The target was a bacterial carrier domain-containing protein.

Target sequence: MSNSADRLRQAADSEDEIEHVILGHIKADFVADAACELHPETSLEGVVDSTAIMELVVWIEGVFGFTVELDDITPDNFGSVRQLARWIARNTNRKGC

Starting antibody Fv, numbered sequentially along each chain: VH: QVQLQQSDAELVKPGASVKISCKASGYTFTSTLSHWVKQKPEQGLEWIGYIRISDGETKYNEKFKGKATLTADKSSSTAYMQLNSLTSEDSAVYFCKMGSALYWGQGTTLTVSS VL: DIVMTQSQKFMSTSLGNRVSVTCKASQNVEFFLAWFQQKPGQSPKTLIYSASYLISGVPDRFTGSGSGTDFTLTINNVQSEDLAEYFCQQTDSLPFTFGGGTKLEIK

Predicted complex (target, then binder):
Amino acid sequence: MSNSADRLRQAADSEDEIEHVILGHIKADFVADAACELHPETSLEGVVDSTAIMELVVWIEGVFGFTVELDDITPDNFGSVRQLARWIARNTNRKGC
Amino acid sequence: QVQLQQSDAELVKPGASVKISCKASGYTFTSTLSHWVKQKPEQGLEWIGYIRISDGETKYNEKFKGKATLTADKSSSTAYMQLNSLTSEDSAVYFCKMGSALYWGQGTTLTVSS
Amino acid sequence: DIVMTQSQKFMSTSLGNRVSVTCKASQNVEFFLAWFQQKPGQSPKTLIYSASYLISGVPDRFTGSGSGTDFTLTINNVQSEDLAEYFCQQTDSLPFTFGGGTKLEIK
Repeated sequence: MSNSADRLRQAADSEDEIEHVILGHIKADFVADAACELHPETSLEGVVDSTAIMELVVWIEGVFGFTVELDDITPDNFGSVRQLARWIARNTNRKGC
Repeated sequence: QVQLQQSDAELVKPGASVKISCKASGYTFTSTLSHWVKQKPEQGLEWIGYIRISDGETKYNEKFKGKATLTADKSSSTAYMQLNSLTSEDSAVYFCKMGSALYWGQGTTLTVSS
Repeated sequence: DIVMTQSQKFMSTSLGNRVSVTCKASQNVEFFLAWFQQKPGQSPKTLIYSASYLISGVPDRFTGSGSGTDFTLTINNVQSEDLAEYFCQQTDSLPFTFGGGTKLEIK
């Protein structure tokens, strides 16, 4: 009980940091336009195209240090910055020892 | 496995132009912005501008408008920077970077000498 | 343009010490700040994104802190391989500007 609750709280904190990193990257390297408001819940399909998603995957692997498989590239994982951050947090936690 | 390869060092006379290339290997970046940076030993780093290879979209630091022209060849996935009307103030190392700050080219040293 | 200021151009330290490199923005850049390490003769290498996030593979003796206008890169237990120049860069607004750099020397 307590260990599971602690891990859930830690994952949520990690998700917020990961959200900031992803937002910064998209802002600097996909859109760069200061007028574009990108929020964690904004659909990524409206911000990056399908080709850009694979470039984002290469970046994710370099920054977060895990391998993304083709089966992981789904709307549930890549639909928004928030969804992507949650998915990344689960994958970095699986590597945690 | 992703590496950015820039063209070789250049030694040129004042008034000339040069064109520096940057190409990724191991993966192709066309939708990500390709950024260019100038480094002088005592003056630090300056952002020059970016280009998106897929559609040619550019933005420039105002300081480099008229000095730098960014182009791309979509078929070879190569970004280019041309520097015009060179002076000794243009002597520097020039870097490209792709995929945000993760992948930097090896740098291209430009020496402008009379 | 947002001016990024690293007030210390040079810093000297001994192995095992803690050093802090500071970076100040002329206006609020929120968390949109990166730290780079550049060793002599090499390209810059990213250490930290978004003020505090450590890139995979970077030793955990590096930490980043701050937000808004005041940022700090801290190196704990300095090692000989940390001999380098350190730069901050804001990526909040174009043009994306760099700090002037801080050269870390080891006695």

All structures and binding outcomes here were predicted, and none was measured.

## Mutant 1

Heavy-chain R52M/S100H with light-chain I55M ranked far worse than the starting parent sequence, which was retained. In the parent, heavy-chain Arg52 hydrogen-bonded to the backbone of target Phe30, heavy-chain Ser100 lay against target His25 and Asp29, and light-chain Ile55 touched target Val63. The mutant could not be placed reliably, so a lost hydrogen bond or crowding by histidine remained only possible explanations.

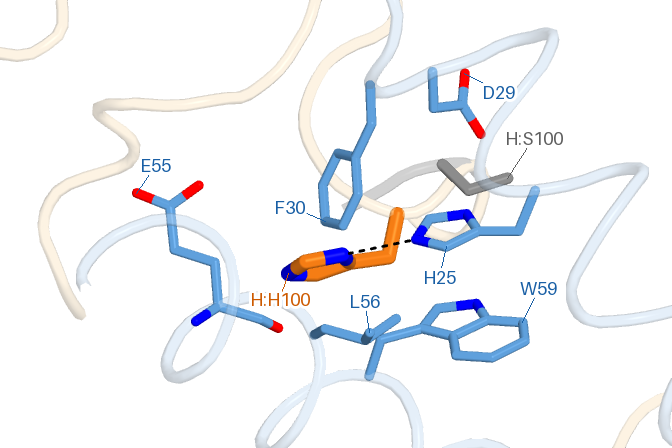
Heavy-chain S100H near target His25 and Asp29, with the old side chain gray, the new one orange and target residues blue. These views use one predicted model apiece and draw its polar contacts as dashes; the discussion ignores those that don't recur across predictions.

## Mutant 2

Predicted binding was much weaker for heavy-chain T28E/L102K with light-chain S50D, and the edits were dropped. Heavy-chain Thr28 had only grazed target Glu55, but heavy-chain Leu102 had covered target Trp59, Gly62 and Val63, and light-chain Ser50 had met target His20 and Val21. No dependable complex emerged. Burying charges against largely nonpolar surface may have been costly.

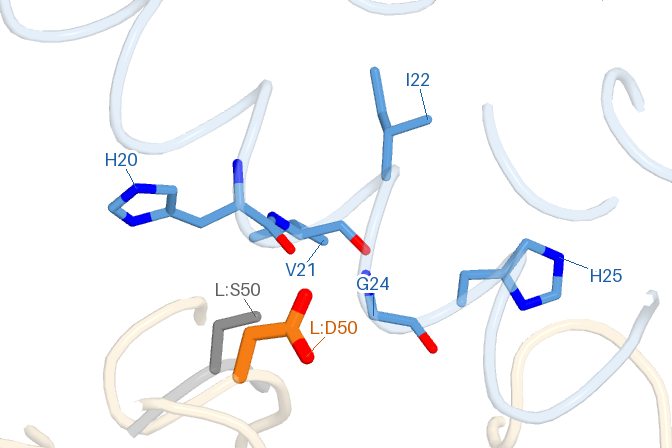
Light-chain S50D, overlaid on the parent's pose, beside target His20 and Val21.

## Mutant 3

Heavy-chain G99L, in CDR-H3, was predicted to bind better and became the parent sequence. Glycine had scarcely reached target His25, Asp29 and Trp59, whereas leucine rested against Trp59. Filling space beside that aromatic ring probably outweighed the loss of a hydrogen bond from heavy-chain His35 to target Asp29.

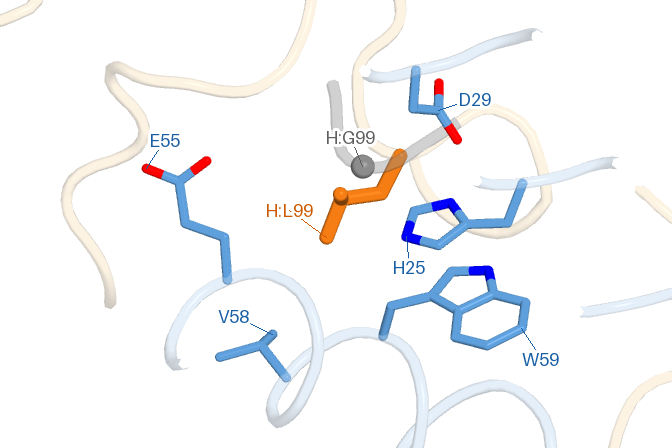
Heavy-chain G99L among target His25, Asp29 and Trp59.

## Mutant 4

With heavy-chain F29L/L33F and light-chain Y53F, predicted affinity increased, and all three edits were carried forward. In CDR-H1, heavy-chain Phe33 kept the backbone hydrogen bond to target Asp29 and extended its packing to target Ala28 and Val31. Heavy-chain Leu29 stayed on target Glu55 but left Val58. Light-chain Phe53 lost target Glu17 while holding the nonpolar Val21, Val63 and Phe64.

Elsewhere, heavy-chain His35 regained its bond to target Asp29, though some other packing disappeared. The wider reach of heavy-chain Phe33 plausibly helped, but no edit was tested alone.

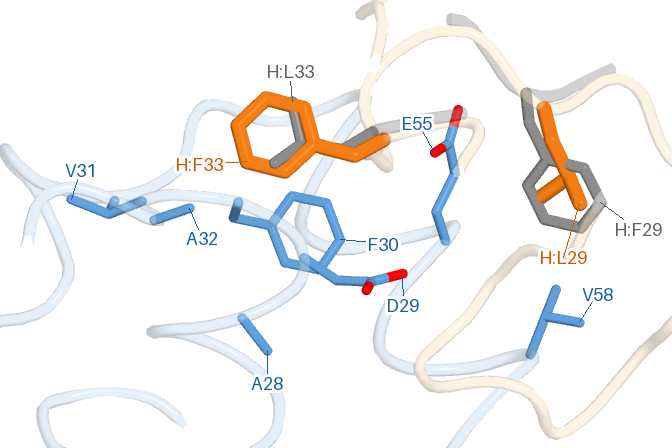
Heavy-chain F29L/L33F with target Ala28 through Ala32, Glu55 and Val58.

## Mutant 5

Light-chain F32Y ranked about level with the parent sequence and was not kept. This CDR-L1 ring still lay on target Gly24 and now also reached Lys27. Neither the hydroxyl nor the added contact seemed to matter much.

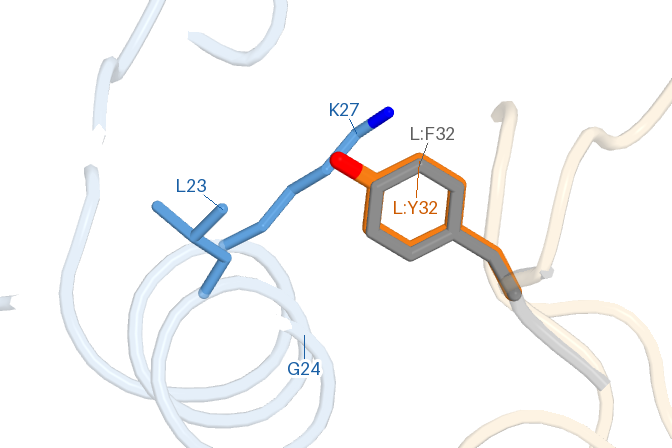
Light-chain F32Y beside target Gly24 and Lys27.

## Mutant 6

Heavy-chain Y27V left predicted binding essentially unchanged, so tyrosine stayed. Its ring had leaned on target Val58, which the shorter valine hardly reached, and heavy-chain Tyr50 also lost touch with target Ala32. Both contacts appeared dispensable.

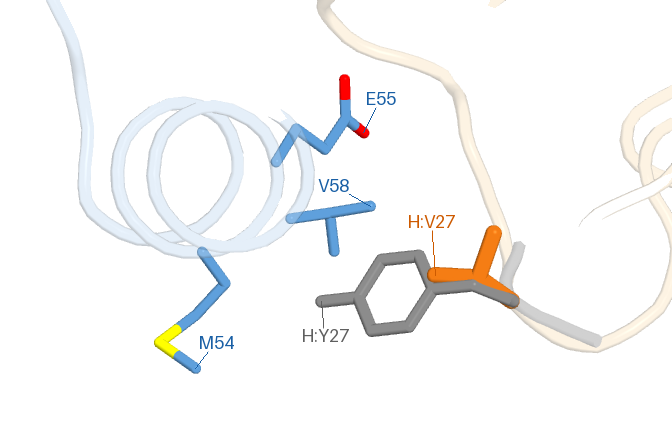
Heavy-chain Y27V near target Met54, Glu55 and Val58.

## Mutant 7

Light-chain F31G/F32Y/T91Y ranked better and became the parent sequence. Light-chain Gly31 largely gave up target His20, while the neighboring Tyr32 now spanned both His20 and Gly24. In CDR-L3, light-chain Tyr91 settled on target Gly24, where threonine had made no lasting contact.

Target His20 also gained hydrogen bonds from the light-chain Glu30 backbone and from light-chain Ser50, which released the target backbone and Val21. A helical glycine leaves room for rings to approach, which may have favored this arrangement. Since F32Y alone had been neutral, the gain probably needed at least one of the other edits.

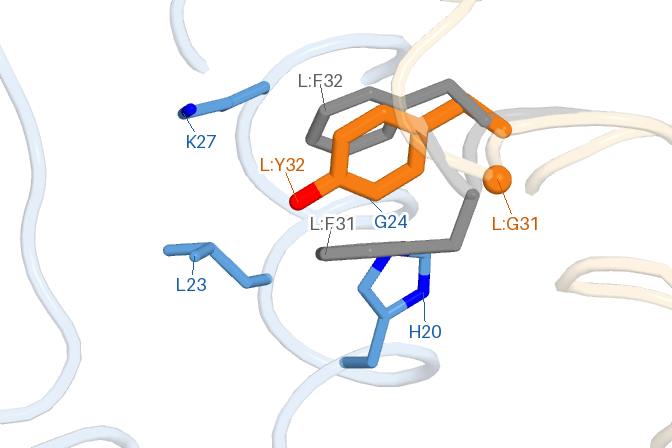
Light-chain F31G/F32Y near target His20 and Gly24.

## Mutant 8

Heavy-chain Y27R/S31P with light-chain Y91R was predicted to bind worse and was set aside. Heavy-chain Arg27 traded target Val58 for a salt bridge to Glu61, and light-chain Arg91 touched target Ala28 instead of Gly24. Heavy-chain Ser31 had contacted target Ala52 and bonded to Glu55 through its backbone, and proline did neither.

Proline lacks an amide hydrogen to donate, and the adjacent heavy-chain Thr30 lost its bond to target Glu55 too. That disruption was a plausible cause, though the arginines could have contributed.

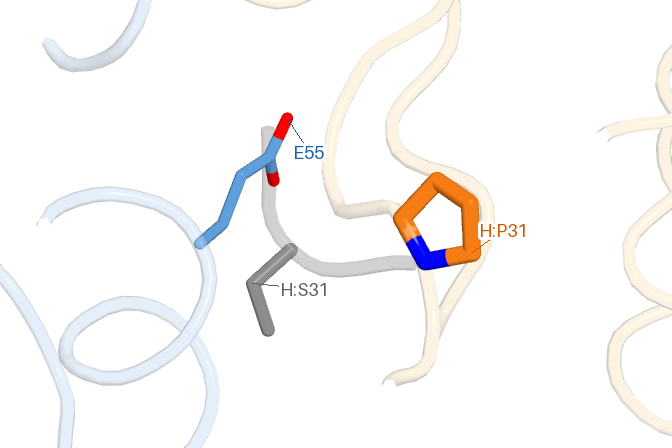
Heavy-chain S31P beside target Glu55, with the parent overlaid on the mutant's pose.

## Mutant 9

Predicted affinity held steady with heavy-chain T30M, which was not adopted. Both residues bonded to target Glu55 through the backbone, which probably made the side chain unimportant. Heavy-chain Phe33 slipped off target Ala32 without evident cost.

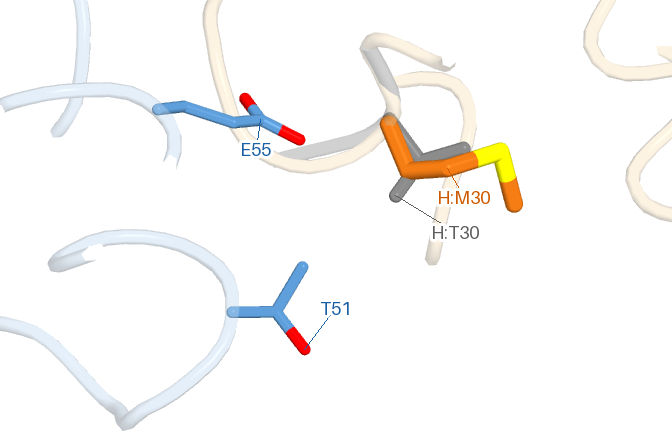
Heavy-chain T30M near target Thr51 and Glu55.

## Mutant 10

Heavy-chain F33L/L99G with light-chain F96W ranked worse, leaving the parent sequence in place. Heavy-chain Leu33 no longer covered target Ala28, Phe30 or Val31. Heavy-chain Gly99 made backbone hydrogen bonds but surrendered leucine's packing against target His25, Glu55, Val58 and Trp59. Light-chain Trp96 met target Ala28 just as phenylalanine had. Lost heavy-chain packing seemed the likeliest reason, consistent with the gain from G99L alone.

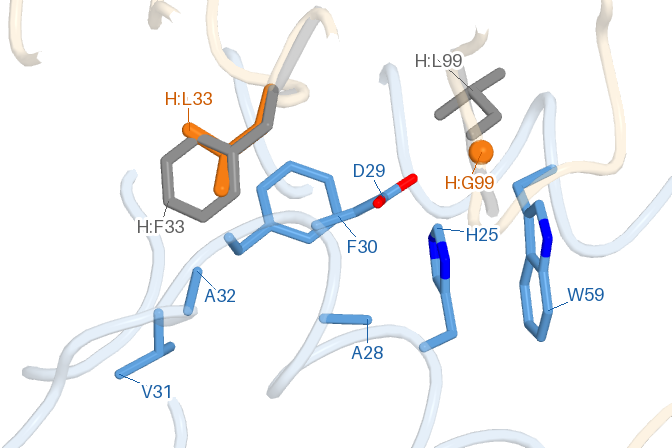
Heavy-chain F33L/L99G with target His25, Ala28 through Ala32, and Trp59.

## Mutant 11

Light-chain S52H was predicted to bind about as well as the parent sequence, and serine was retained. The CDR-L2 serine had hydrogen-bonded to target Glu17, whereas histidine merely brushed it. That bond apparently contributed little, as is common when water can replace a polar partner.

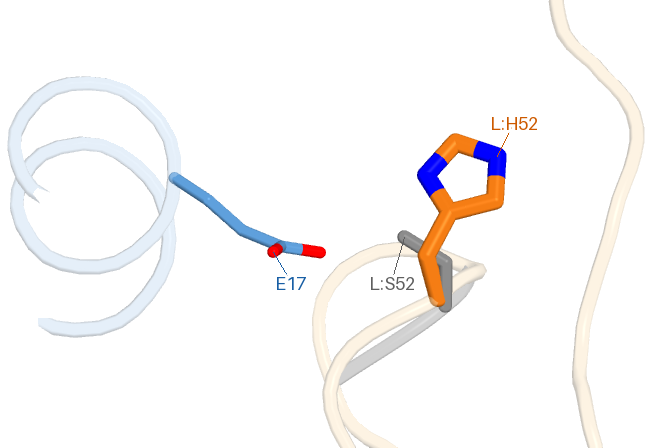
Light-chain S52H beside target Glu17.

## Mutant 12

For heavy-chain L99G with light-chain Y32F/F53Y, predicted affinity decreased sharply, and these reversions were discarded. In the parent, heavy-chain Leu99 had filled the space by target Trp59, light-chain Tyr32 had covered target His20 and Gly24, and light-chain Phe53 had lain on target Glu17, Val21, Val63 and Phe64. The mutant's placement was too uncertain to reveal new contacts. Removing leucine probably hurt, but the size of the drop went unexplained.

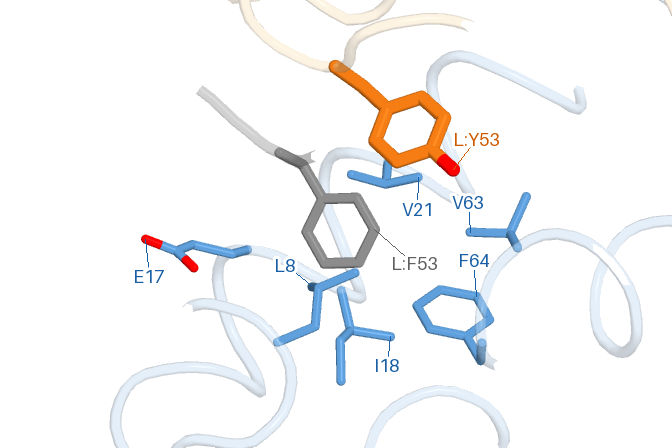
Light-chain F53Y among target Glu17, Val21, Val63 and Phe64.

## Mutant 13

Heavy-chain T30I made no appreciable difference to the ranking and was not carried forward. Isoleucine preserved the backbone bond to target Glu55 and added contact with Thr51. As with methionine, the backbone seemed to do the work here.

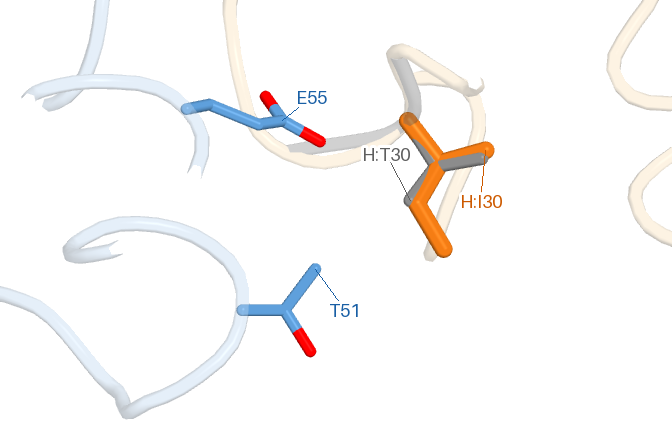
Heavy-chain T30I next to target Thr51 and Glu55.

## Mutant 14

Predicted binding was weaker with heavy-chain L29I and light-chain S50A/S52I, so the parent sequence stood. Heavy-chain Ile29 still touched target Glu55. Light-chain Ala50 and Ile52 stayed against target His20 and Glu17, respectively, but lost the serines' hydrogen bonds, and light-chain Phe53 drew away from Glu17. Because the Glu17 bond had been expendable in mutant 11, the His20 bond was the stronger suspect, although its loss was never isolated.

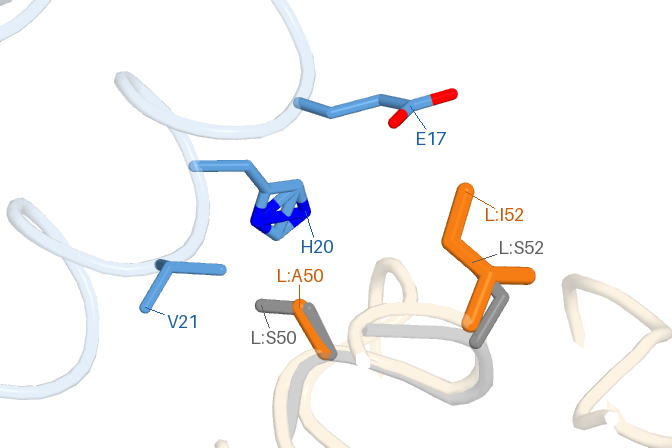
Light-chain S50A/S52I near target Glu17, His20 and Val21.

## Mutant 15

Heavy-chain T32L with light-chain Y49S/S56R ranked far worse and was rejected. Heavy-chain Leu32 could not reproduce threonine's hydrogen bond to target Asp29. Light-chain Tyr49, a framework residue, had nestled against target Val21, Trp59 and Val63 and hydrogen-bonded to Trp59, while serine only skimmed Val21. Light-chain Arg56 lost the backbone bond to target Val63 and the packing on Phe64. Any of these losses could have mattered, and a new salt bridge from light-chain Asp92 to target Lys27 did not compensate.

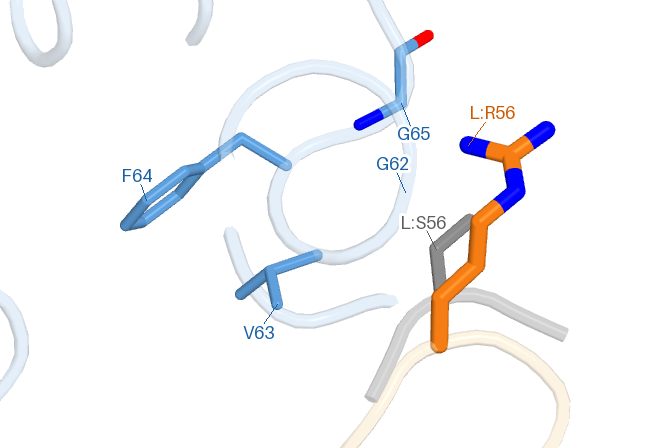
Light-chain S56R beside target Gly62, Val63, Phe64 and Gly65.

## What the predictions favored

The best design was mutant 7, which ranked far better than the start and had a confidently predicted interface. It carried heavy-chain F29L/L33F/G99L and light-chain F31G/F32Y/Y53F/T91Y.

Final sequence: VH: QVQLQQSDAELVKPGASVKISCKASGYTLTSTFSHWVKQKPEQGLEWIGYIRISDGETKYNEKFKGKATLTADKSSSTAYMQLNSLTSEDSAVYFCKMLSALYWGQGTTLTVSS VL: DIVMTQSQKFMSTSLGNRVSVTCKASQNVEGYLAWFQQKPGQSPKTLIYSASFLISGVPDRFTGSGSGTDFTLTINNVQSEDLAEYFCQQYDSLPFTFGGGTKLEIK

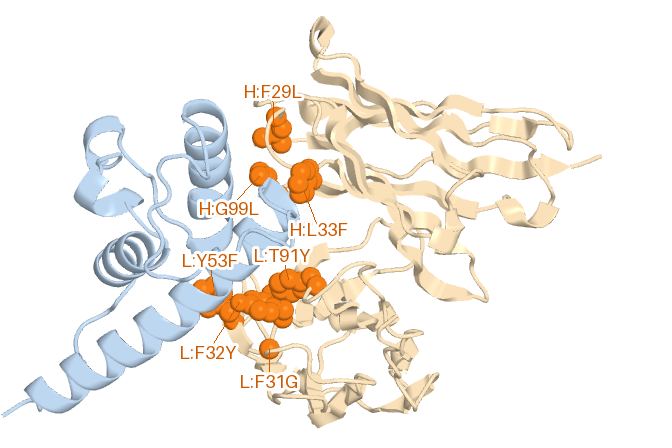
The final complex, with the target pale blue, the binder pale orange and side chains that differ from the start shown as orange spheres.

On the heavy chain, the predictions favored leucine at position 99 against target Trp59, the only gain traced to a single edit. Phenylalanine at heavy-chain 33 and leucine at 102 supplied further nonpolar packing, with support only from combined edits. Target Glu55 was held by the backbone of heavy-chain residues 30 to 32, and target Asp29 by partners including heavy-chain Thr32 and His35. The Thr32 bond to Asp29 vanished in mutants 8, 10, 14 and 15, all of which ranked worse, suggesting that a small hydrogen-bonding side chain suited that position.

On the light chain, again judging from combined edits, the predictions favored aromatic rings at 49 and 53 over target Val21 and Val63, and tyrosines at 32 and 91 over target Gly24, accompanied by glycine at 31. Light-chain serines at 50 and 56 provided hydrogen bonds to target His20 and the Val63 backbone.

Heavy-chain 27 and 30 and light-chain 52 tolerated the single edits tried. The predictions argued against proline in the loop holding target Glu55, charges against the nonpolar patch around target Trp59 and Val63, and shrinking the side chains that covered it. New salt bridges did not rescue mutants that had lost packing and backbone hydrogen bonds.